Client: The landmark of this site is a phenylalanine in an exposed strand of the target, an N-acetyltransferase from Pseudoduganella.
Target sequence: MYAWRGYAGTHRVEEHPHRVTLFATERGETVGTVTLGFDSAEGLLADADFKDVIDGYRMQGGRVCEITKLAIAPGANSRQTLASLCHVMFIYSHTKHRCTDVFIEVNPRHRRYYETMLGFQCLGEQRINKRVNAPSFLLWTSMDHVAEQIAKLGGTASPTSTVRSLYPHFLPPADAASLTDRLLNKTK
The binder is a minibinder of 68 residues.
Starting design: MIIEIKKLKSFEDKEKFIEKLVKEYKEELLKDKDFGVYSIIYLPGGKRFKMEIMPLNKDIFIILISQE

Predicted complex (target, then binder):
């Protein structure tokens, strides 16, 4: 195992929340990526600009996480790719790691997409993202909201639907259950 | 499953590595839900990562990389 290459880390270190990177491939090519950040002593990236707001959720017992570095290749399946990444992130963050609140700091031109398609809410006023020196909004949704939308709409997408939501493109219940079992059991 | 791991210097190197794995093991990944779990160790330092490759259908795969 190494493990592999003949080097083995044999001591145990305390686990801390870490950033998790997801990729999506379609027909052998990378078509999407995103980073899921868990809270830790270092906090979230969004704390640089919105710590006061996010601390409000922490003080109420919220287990916060954030979505960063989202990139989706343009194409016929981009909506399905994004929905699939979001569903895996939900399972990993909420079902496995018990996060309750998810944040995303977004460029103003993307704000309405997240509000309309995923049900995020804008928290407070526009600020300057210090990392890129550009305007940003902090958006939030609860994991309970996401769970309700997946349960109601997951796997219901049809070619004729006019519903302005990404949730119909989330995994059908049977596929979601199978994936959930895989993610929970393979970490043992 | 154990994968021989090389030091990956960039995000692009990680993408190419992932694409190669998905293409090479597509049929095994589709048939065996336990196949797509890997341990990755970056040297020097021995930092450990777990990579999970999860087929959604024959065309779309999701890969999750977390630190162990």
């Amino acid at each position: 195992m190494y493990a592999w290459r003949g080097y083995a880390g044999t001591h145990r270190v305390e686990e801390h929340p870490h950033r998790v990177t997801l990729f999506a491939t379609e027909r052998g090519e990378t078509v999407g990526t995103v980073t899921l950040g868990f809270d830790s002593a270092e906090g979230l990236l969004a704390d640089a600009d919105f710590k006061d707001v996010i601390d409000g959720y922490r003080m109420q017992g919220g287990r916060v996480c954030e979505i960063t570095k989202l990139a989706i290749a343009p194409g016929a399946n981009s909506r399905q790719t994004l929905a699939s990444l979001c569903h895996v992130m939900f399972i990993y963050s909420h079902t496995k790691h018990r996060c309750t609140d998810v944040f995303i700091e977004v460029n103003p031109r993307h704000r309405r997409y997240y509000e309309t398609m995923l049900g995020f809410q804008c928290l407070g006023e526009q600020r300057i993202n210090k990392r890129v020196n550009a305007p940003s909004f902090l958006l939030w949704t609860s994991m309970d909201h996401v769970a309700e939308q997946i349960a109601k709409l997951g796997g219901t997408a049809s070619p004729t639907s006019t519903v302005r939501s990404l949730y119909p493109h989330f995994l059908p219940p049977a596929d979601a259950a199978s994936l959930t079992d895989r993610l929970l059991n393979k970490t043992k | 499953m154990i994968i021989e791991i090389k030091k990956l210097k960039s995000f692009e190197d990680k993408e190419k590595f992932i694409e190669k794995l998905v293409k090479e093991y597509k049929e095994e990944l589709l048939k065996d839900k336990d196949f797509g779990v890997y341990s990755i160790i970056y040297l020097p330092g021995g930092k450990r990562f777990k990579m999970e490759i999860m087929p959604l259908n024959k065309d779309i795969f999701i890969i999750l990389i977390s630190q162990e």
Where is that phenylalanine, and what does the binder do around it?

Consultant: It is the target's F23, in the strand from V20 to E26. The binder's last strand runs alongside, with its F61, I63 and I65 pairing backbone to backbone with the target's T25, F23 and T21. F11, E15 and I18, on the binder's helix 1, also cover F23. Further along, the binder's M54, L56 and I62 meet target helix residues such as L85, V88, L179 and L183. Every pose and outcome we discuss comes from a structure prediction model, and no assay has measured any of it.

Client: Take the starting design as the reference. The first candidate carries E15L/D34Y/D59N. Is complex formation favoured or disfavoured?

Consultant: Neither; formation is predicted to be unaffected, so the reference stays. On helix 1, L15 covers the target's F23 and T30 just as E15 does. In a loop, the backbone of D34 hydrogen-bonds to the target's K186, while Y34 has no steady partner. N59, in the loop before the last strand, keeps its backbone pairing with the target's R27 but loses D59's salt bridge, as expected for a side chain without charge. The whole pose also shifts, which blurs the comparison.

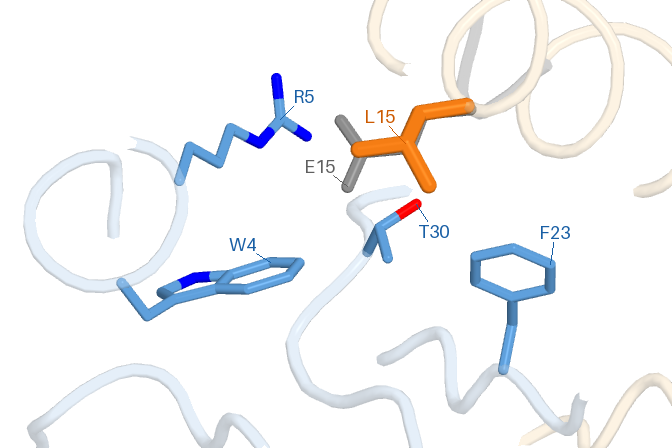
E15L on the binder, old side chain gray and new one orange, with the target's F23 and T30 in blue. Each close-up shows one of several predicted models, with close polar atoms joined by dashes; only those that persist from model to model count as bonds in the text.

Client: The next candidate is K23S/G36R/I62L. How does it alter the way the binder recognises the target?

Consultant: Recognition is predicted to be unchanged, and the reference stays. On helix 1, K23 rests on the target's G28, and the shorter S23 does not. In strand 2, R36 gains a hydrogen bond to the backbone of the target's R182, but it also sits near that residue's like charge, so gain and cost may offset each other. In the last strand, I62 touches the target's A24, L85 and V88, whereas L62 keeps only V88. The pose shifts here too.

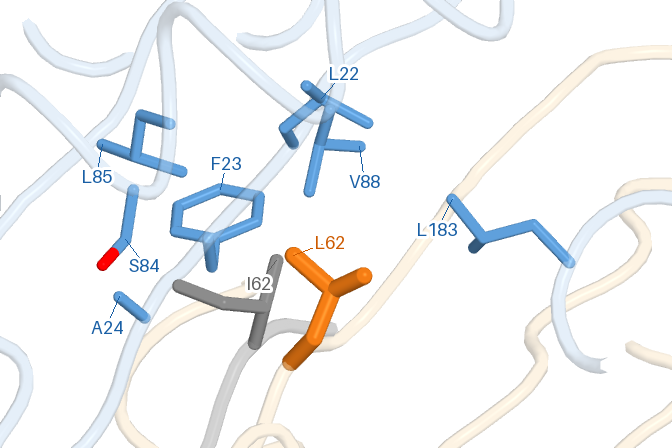
I62L on the binder, near the target's A24, L85 and V88.

Client: Now E15Y/D59M/I63L. How well does this binder bind?

Consultant: Probably less well than before, by the model's estimate, so the reference stays. Y15 keeps the target's F23 but loses T30. M59 gives up both the salt bridge and the backbone pairing with the target's R27, touching E26 and T81 instead. L63 no longer pairs with F23 and turns to the target's V20, L22 and Y92. The binder's I60 now pairs with T25 in place of F61. Disrupted strand pairing is a plausible cause, but no single mutation can be blamed.

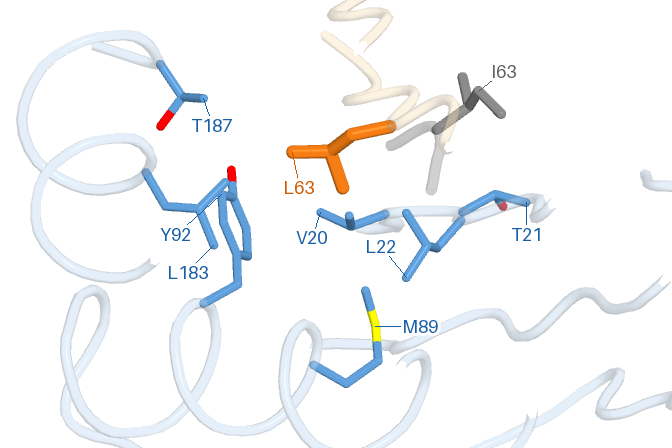
I63L on the binder, near the target's V20, L22 and Y92.

Client: The next candidate has one mutation, K14F. Is complex formation favoured or disfavoured?

Consultant: Favoured, according to the prediction, and K14F joins the reference. K14, on helix 1, has no steady contact with the target. F14 rests on the target's V13, and swapping a charge for an aromatic ring beside a valine is the likely reason. Elsewhere, the binder's L56 gains the target's S84 and L179, while D59 loses its salt bridge with R27.

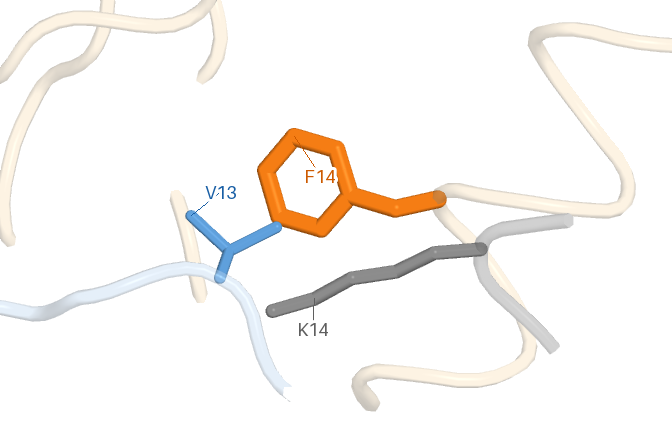
K14F on the binder, beside the target's V13.

Client: With F14 in the reference, consider F14Y/E15D/L64S. How is recognition altered?

Consultant: It is predicted to worsen, so the reference stays. Y14 only grazes the target's H11 and V13. On the same helix, D15 loses the hydrogen bond and the packing that E15 has with the target's T30. In the last strand, L64 lies against the target's V20 and Y92; S64 hydrogen-bonds to Y92 but gives up V20. Smaller side chains at 15 and 64 may leave the surface less well covered, though the three mutations cannot be separated.

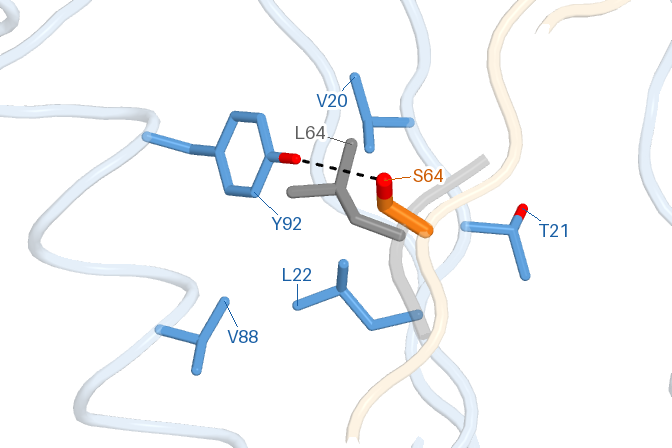
L64S on the binder, near the target's V20 and Y92.

Client: Next is E15D/I53L/L64R. How well does this one bind?

Consultant: Probably far less well than before, as modelled, and the reference stays. The model finds no placement it can trust, so there are no new contacts to read. What is at stake is E15's hold on the target's T30, the hydrogen bond from I53's backbone in strand 3 to the target's R182, and L64's packing on V20 and Y92. A charged arginine replacing a leucine beside V20 may be costly, but the trio cannot be divided.

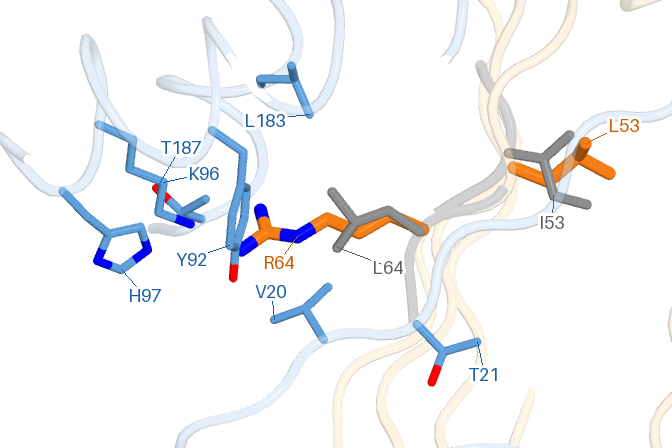
L64R and I53L laid onto the earlier pose, with the target's V20 and Y92 among the residues drawn.

Client: F49Y comes alone. Is complex formation favoured or disfavoured?

Consultant: Neither; the model expects no real change, and the reference stays. Y49, in strand 3, packs on the target's V13 and E15 exactly as F49 does, so the extra hydroxyl seems to be tolerated. Further away, the binder's K33 and V37 lose their contacts with the target's K186, while F11 gains F23.

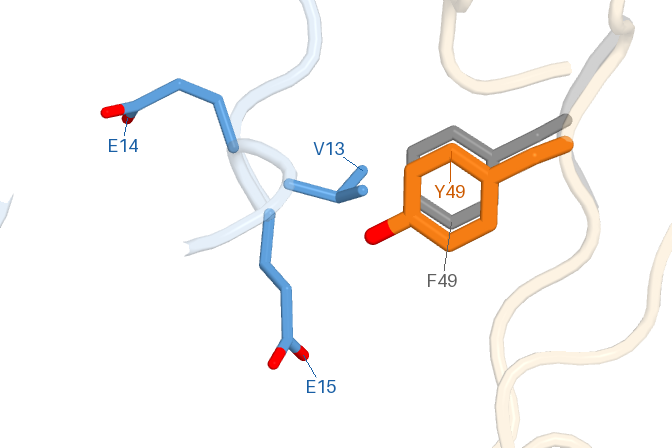
F49Y on the binder, beside the target's V13 and E15.

Client: V22L is also a single mutation. How does it alter recognition?

Consultant: Recognition is predicted to worsen greatly, so the reference stays. V22 sits on helix 1, only skirting the target's T25 and G28, and L22 comes near T25 alone. Its neighbours lose more: E15 and E19 let go of the target's T30, and I18 leaves F23. New salt bridges form from the binder's K47 to the target's E15 and from D59 to R27. The bulkier leucine may disturb the helix, but the contacts do not explain so large a drop.

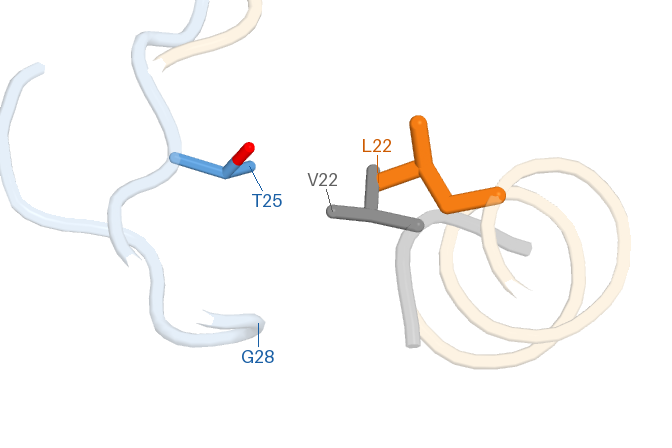
V22L on the binder, near the target's T25 and G28.

Client: Another single mutation, I65L. How well does the binder bind now?

Consultant: Probably about as well as before, on the model's reading, and the reference stays. L65, in the last strand, keeps the packing on the target's V13 and F23 and the backbone pairing with T21. The two side chains are similar in size and equally greasy, which fits. The binder's K33 and K50 lose hydrogen bonds to the target's K186, while F11 and F14 gain F23.

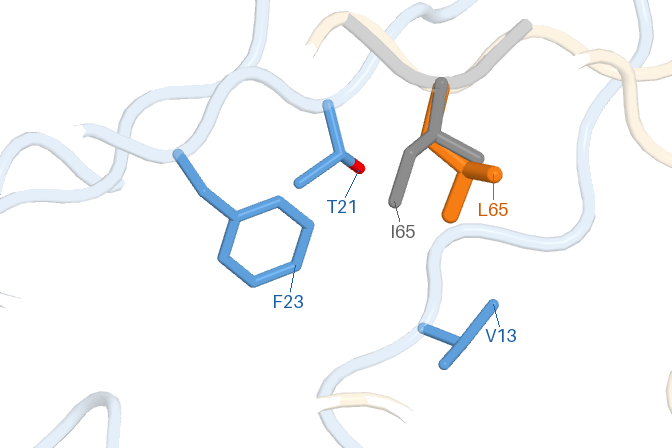
I65L on the binder, with the target's V13, T21 and F23.

Client: Then F14E/K33R/P55E. Is complex formation favoured or disfavoured?

Consultant: Strongly disfavoured, by the prediction, so the reference stays. Again there is no dependable pose. In the reference, F14 covers the target's V13, the K33 loop hydrogen-bonds through its backbone to R182 and K186, and P55 in strand 3 lies close to R182. E14 would set a charge against V13, a plausible penalty, but the share of each mutation is unknown.

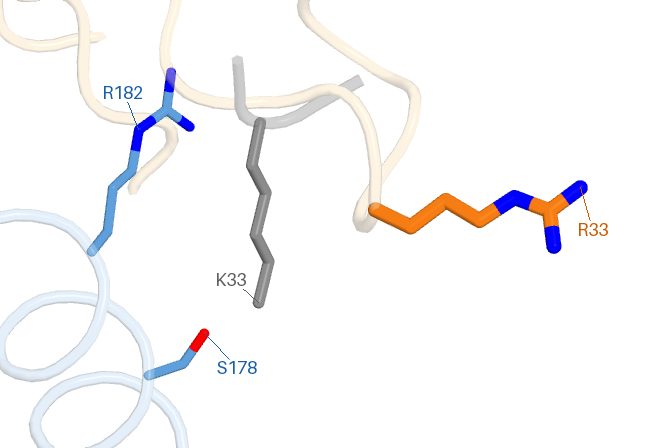
K33R laid onto the earlier pose, near the target's S178 and R182.

Client: Next, F11L/K33V/I62S. How is recognition altered?

Consultant: It is predicted to worsen greatly, and the reference stays. On helix 1, L11 leaves the target's H11 and R12 for V13 and E15. V33 loses every steady contact that K33 has with R182 and K186. I62 fills a greasy patch formed by the target's A24, S84, L85 and V88, which S62 only brushes in part. A small polar serine suits that patch poorly, which may contribute, but the pose shifts and three mutations are mixed.

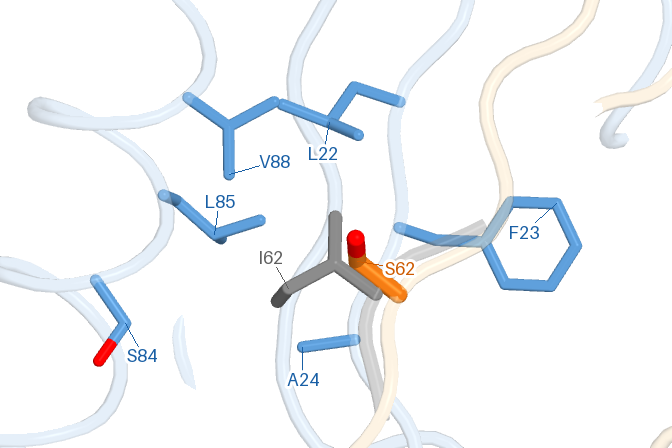
I62S on the binder, near the target's A24, S84, L85 and V88.

Client: F11Y now, by itself. How well does this binder bind?

Consultant: Probably about as well as before, in the model's view, so the reference stays. Y11 moves from the target's H11 and R12 to V13 and E15, adding a hydrogen bond to that E15. The binder's own E15 trades the target's T30 for F23, and K33 and V37 lose K186. The new polar contact may simply be balanced by those losses.

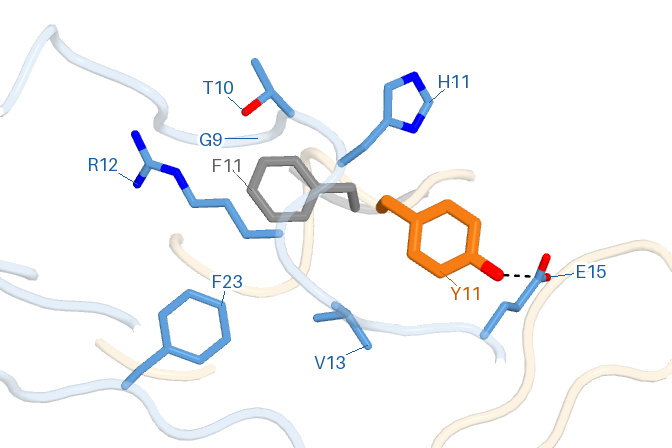
F11Y on the binder, near the target's H11, R12, V13 and E15.

Client: And F61H, also alone. Is complex formation favoured or disfavoured?

Consultant: Disfavoured, the model predicts, and the reference stays. H61, in the last strand, keeps F61's backbone pairing with the target's T25, so its own contact does not explain the result. On helix 1, the binder's E15 loses the target's T30 and I18 loses F23, while V22 gains T25 and G28. Why a histidine here should bring this about is unclear.

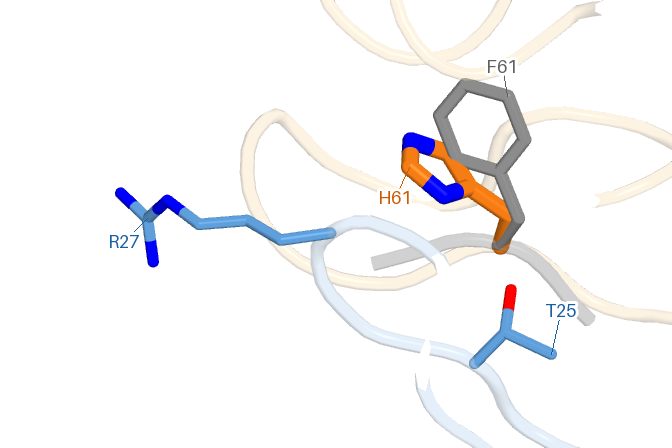
F61H on the binder, beside the target's T25 and R27.

Client: The next candidate is F11Y/M54E/L64A. How is recognition altered?

Consultant: It is predicted to worsen, so the reference stays. Y11 again hydrogen-bonds to the target's E15. E54, in strand 3, keeps the target's L179 and L183 and adds a salt bridge with R182. A64 holds Y92 but loses V20, being too short to cover what L64 covers. Since F11Y alone looks neutral, suspicion falls on the other two mutations or on the combination.

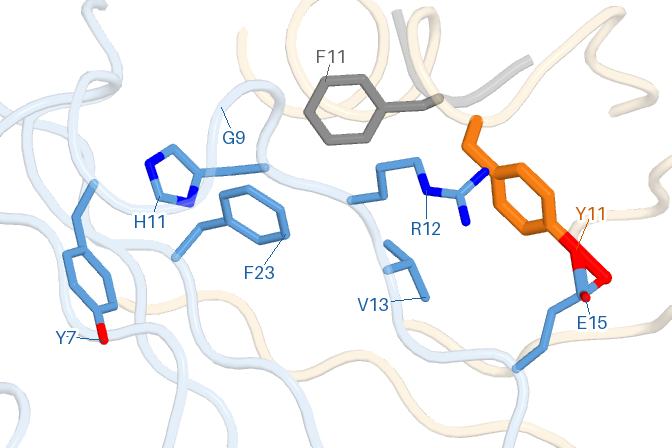
F11Y on the binder, in the candidate with M54E and L64A, near the target's V13 and E15.

Client: Now D59G/I63L/S66Q. How well does it bind?

Consultant: Probably better than before, as computed, and all three mutations join the reference. G59 gives up the backbone pairing and packing on the target's R27. L63 keeps both its pairing with F23 and its packing there. In the same strand, Q66 stays on V20 and adds packing and a hydrogen bond to Y92, which the shorter S66 lacks. That may help, as may new salt bridges from the binder's K33 to D175 and K47 to the target's E15, but the credit cannot be assigned.

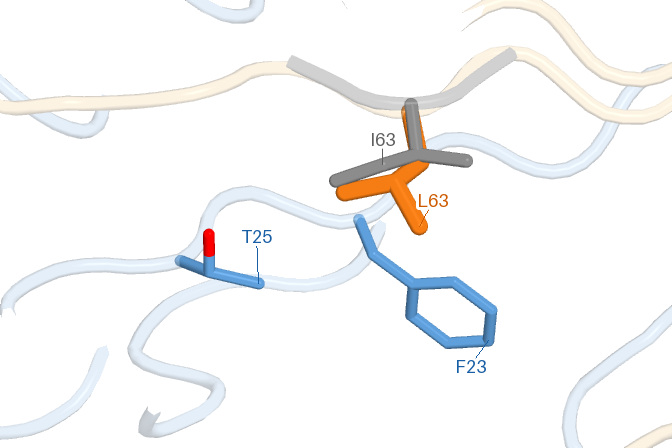
I63L on the binder, with the target's F23 and T25.

Client: From that reference, take I18M/L56I/I62V. Is complex formation favoured or disfavoured?

Consultant: Favoured, again as a prediction, and these three also join the reference. On helix 1, I18 just skims the target's V13, while the longer M18 packs on F23, a likely help. I56, in strand 3, keeps S84, V88 and L171 and adds L179. V62 keeps L85 and V88 but drops A24 and S84. The binder's K33 loses its salt bridge with D175. Which mutation matters most remains open.

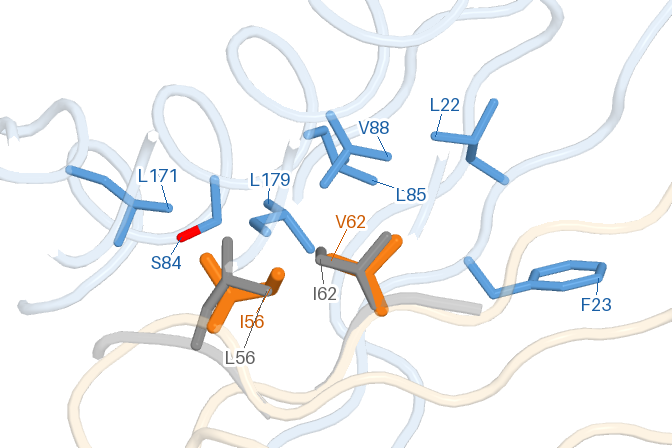
I62V and L56I on the binder, near the target's S84, L85, V88, L171 and L179.

Client: Then D34E/F61M/L63W. How is recognition altered?

Consultant: It is predicted to worsen greatly, and the reference stays. No trustworthy pose emerges. In the reference, D34 hydrogen-bonds to the target's S178, F61 pairs with T25, and L63 both pairs with and packs on F23. A bulky tryptophan may not fit beside F23, but the other two mutations could share the blame.

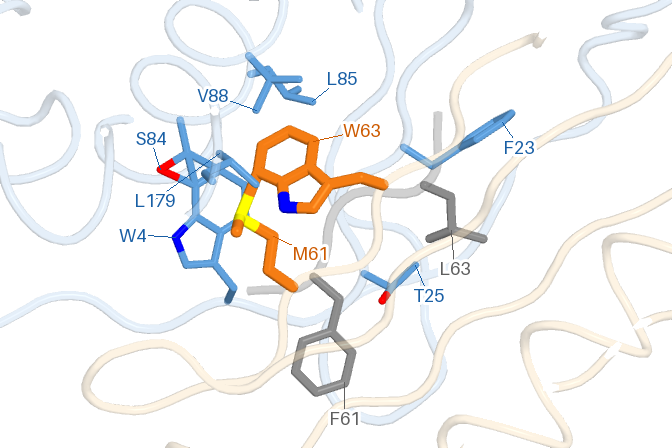
L63W and F61M on the binder, with the target's F23 and T25 among the residues drawn.

Client: That is the last candidate. Which design is best overall?

Consultant: The current reference, which carries K14F/I18M/L56I/D59G/V62/L63/Q66 relative to the start, with V62, L63 and Q66 replacing I62, I63 and S66. It is predicted to bind far better than the starting design.
Final design: MIIEIKKLKSFEDFEKFMEKLVKEYKEELLKDKDFGVYSIIYLPGGKRFKMEIMPINKGIFVLLIQQE

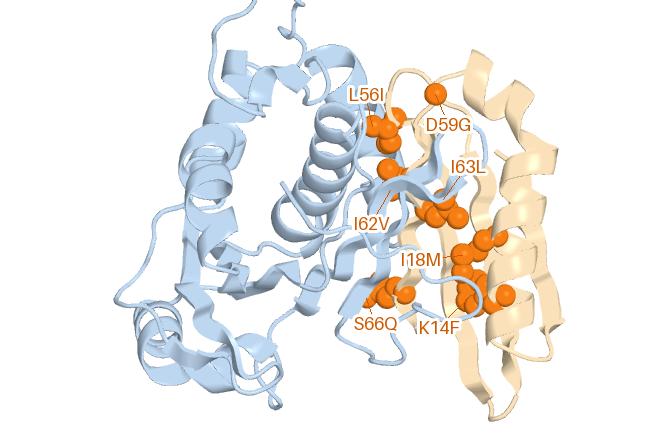
The whole final complex, target pale blue and binder pale orange, with the side chains that differ from the start as orange spheres.

Client: What does this target want from a binder?

Consultant: The predictions favor a greasy last strand laid along the target's V20 to E26. Positions 63 and 65 take leucine or isoleucine while the pairing with F23 and T21 holds, and 61 is best left as phenylalanine, since histidine alone does worse. At 64, leucine suits V20 and Y92; serine, arginine and alanine all appear in losing candidates, though never alone. At 66, glutamine can reach Y92.

On helix 1, phenylalanine at 14 has the clearest support, covering V13. Tyrosine and glutamate there appear only in losing combinations. Position 11 accepts phenylalanine or tyrosine, as does 49 in strand 3. Methionine at 18 reaches F23, and valine at 22 should stay, because leucine alone is predicted to be very costly.

Against L85, V88 and L179, positions 56 and 62 want medium-sized greasy side chains, and serine at 62 is a doubtful choice. At the rim, lysine at 47 can meet the target's E15. The salt bridge with R27 looks dispensable, since both K14F and the candidate with D59G improve without it. The main things to avoid are charge against V13 or V20, and changes that disturb the strand pairing.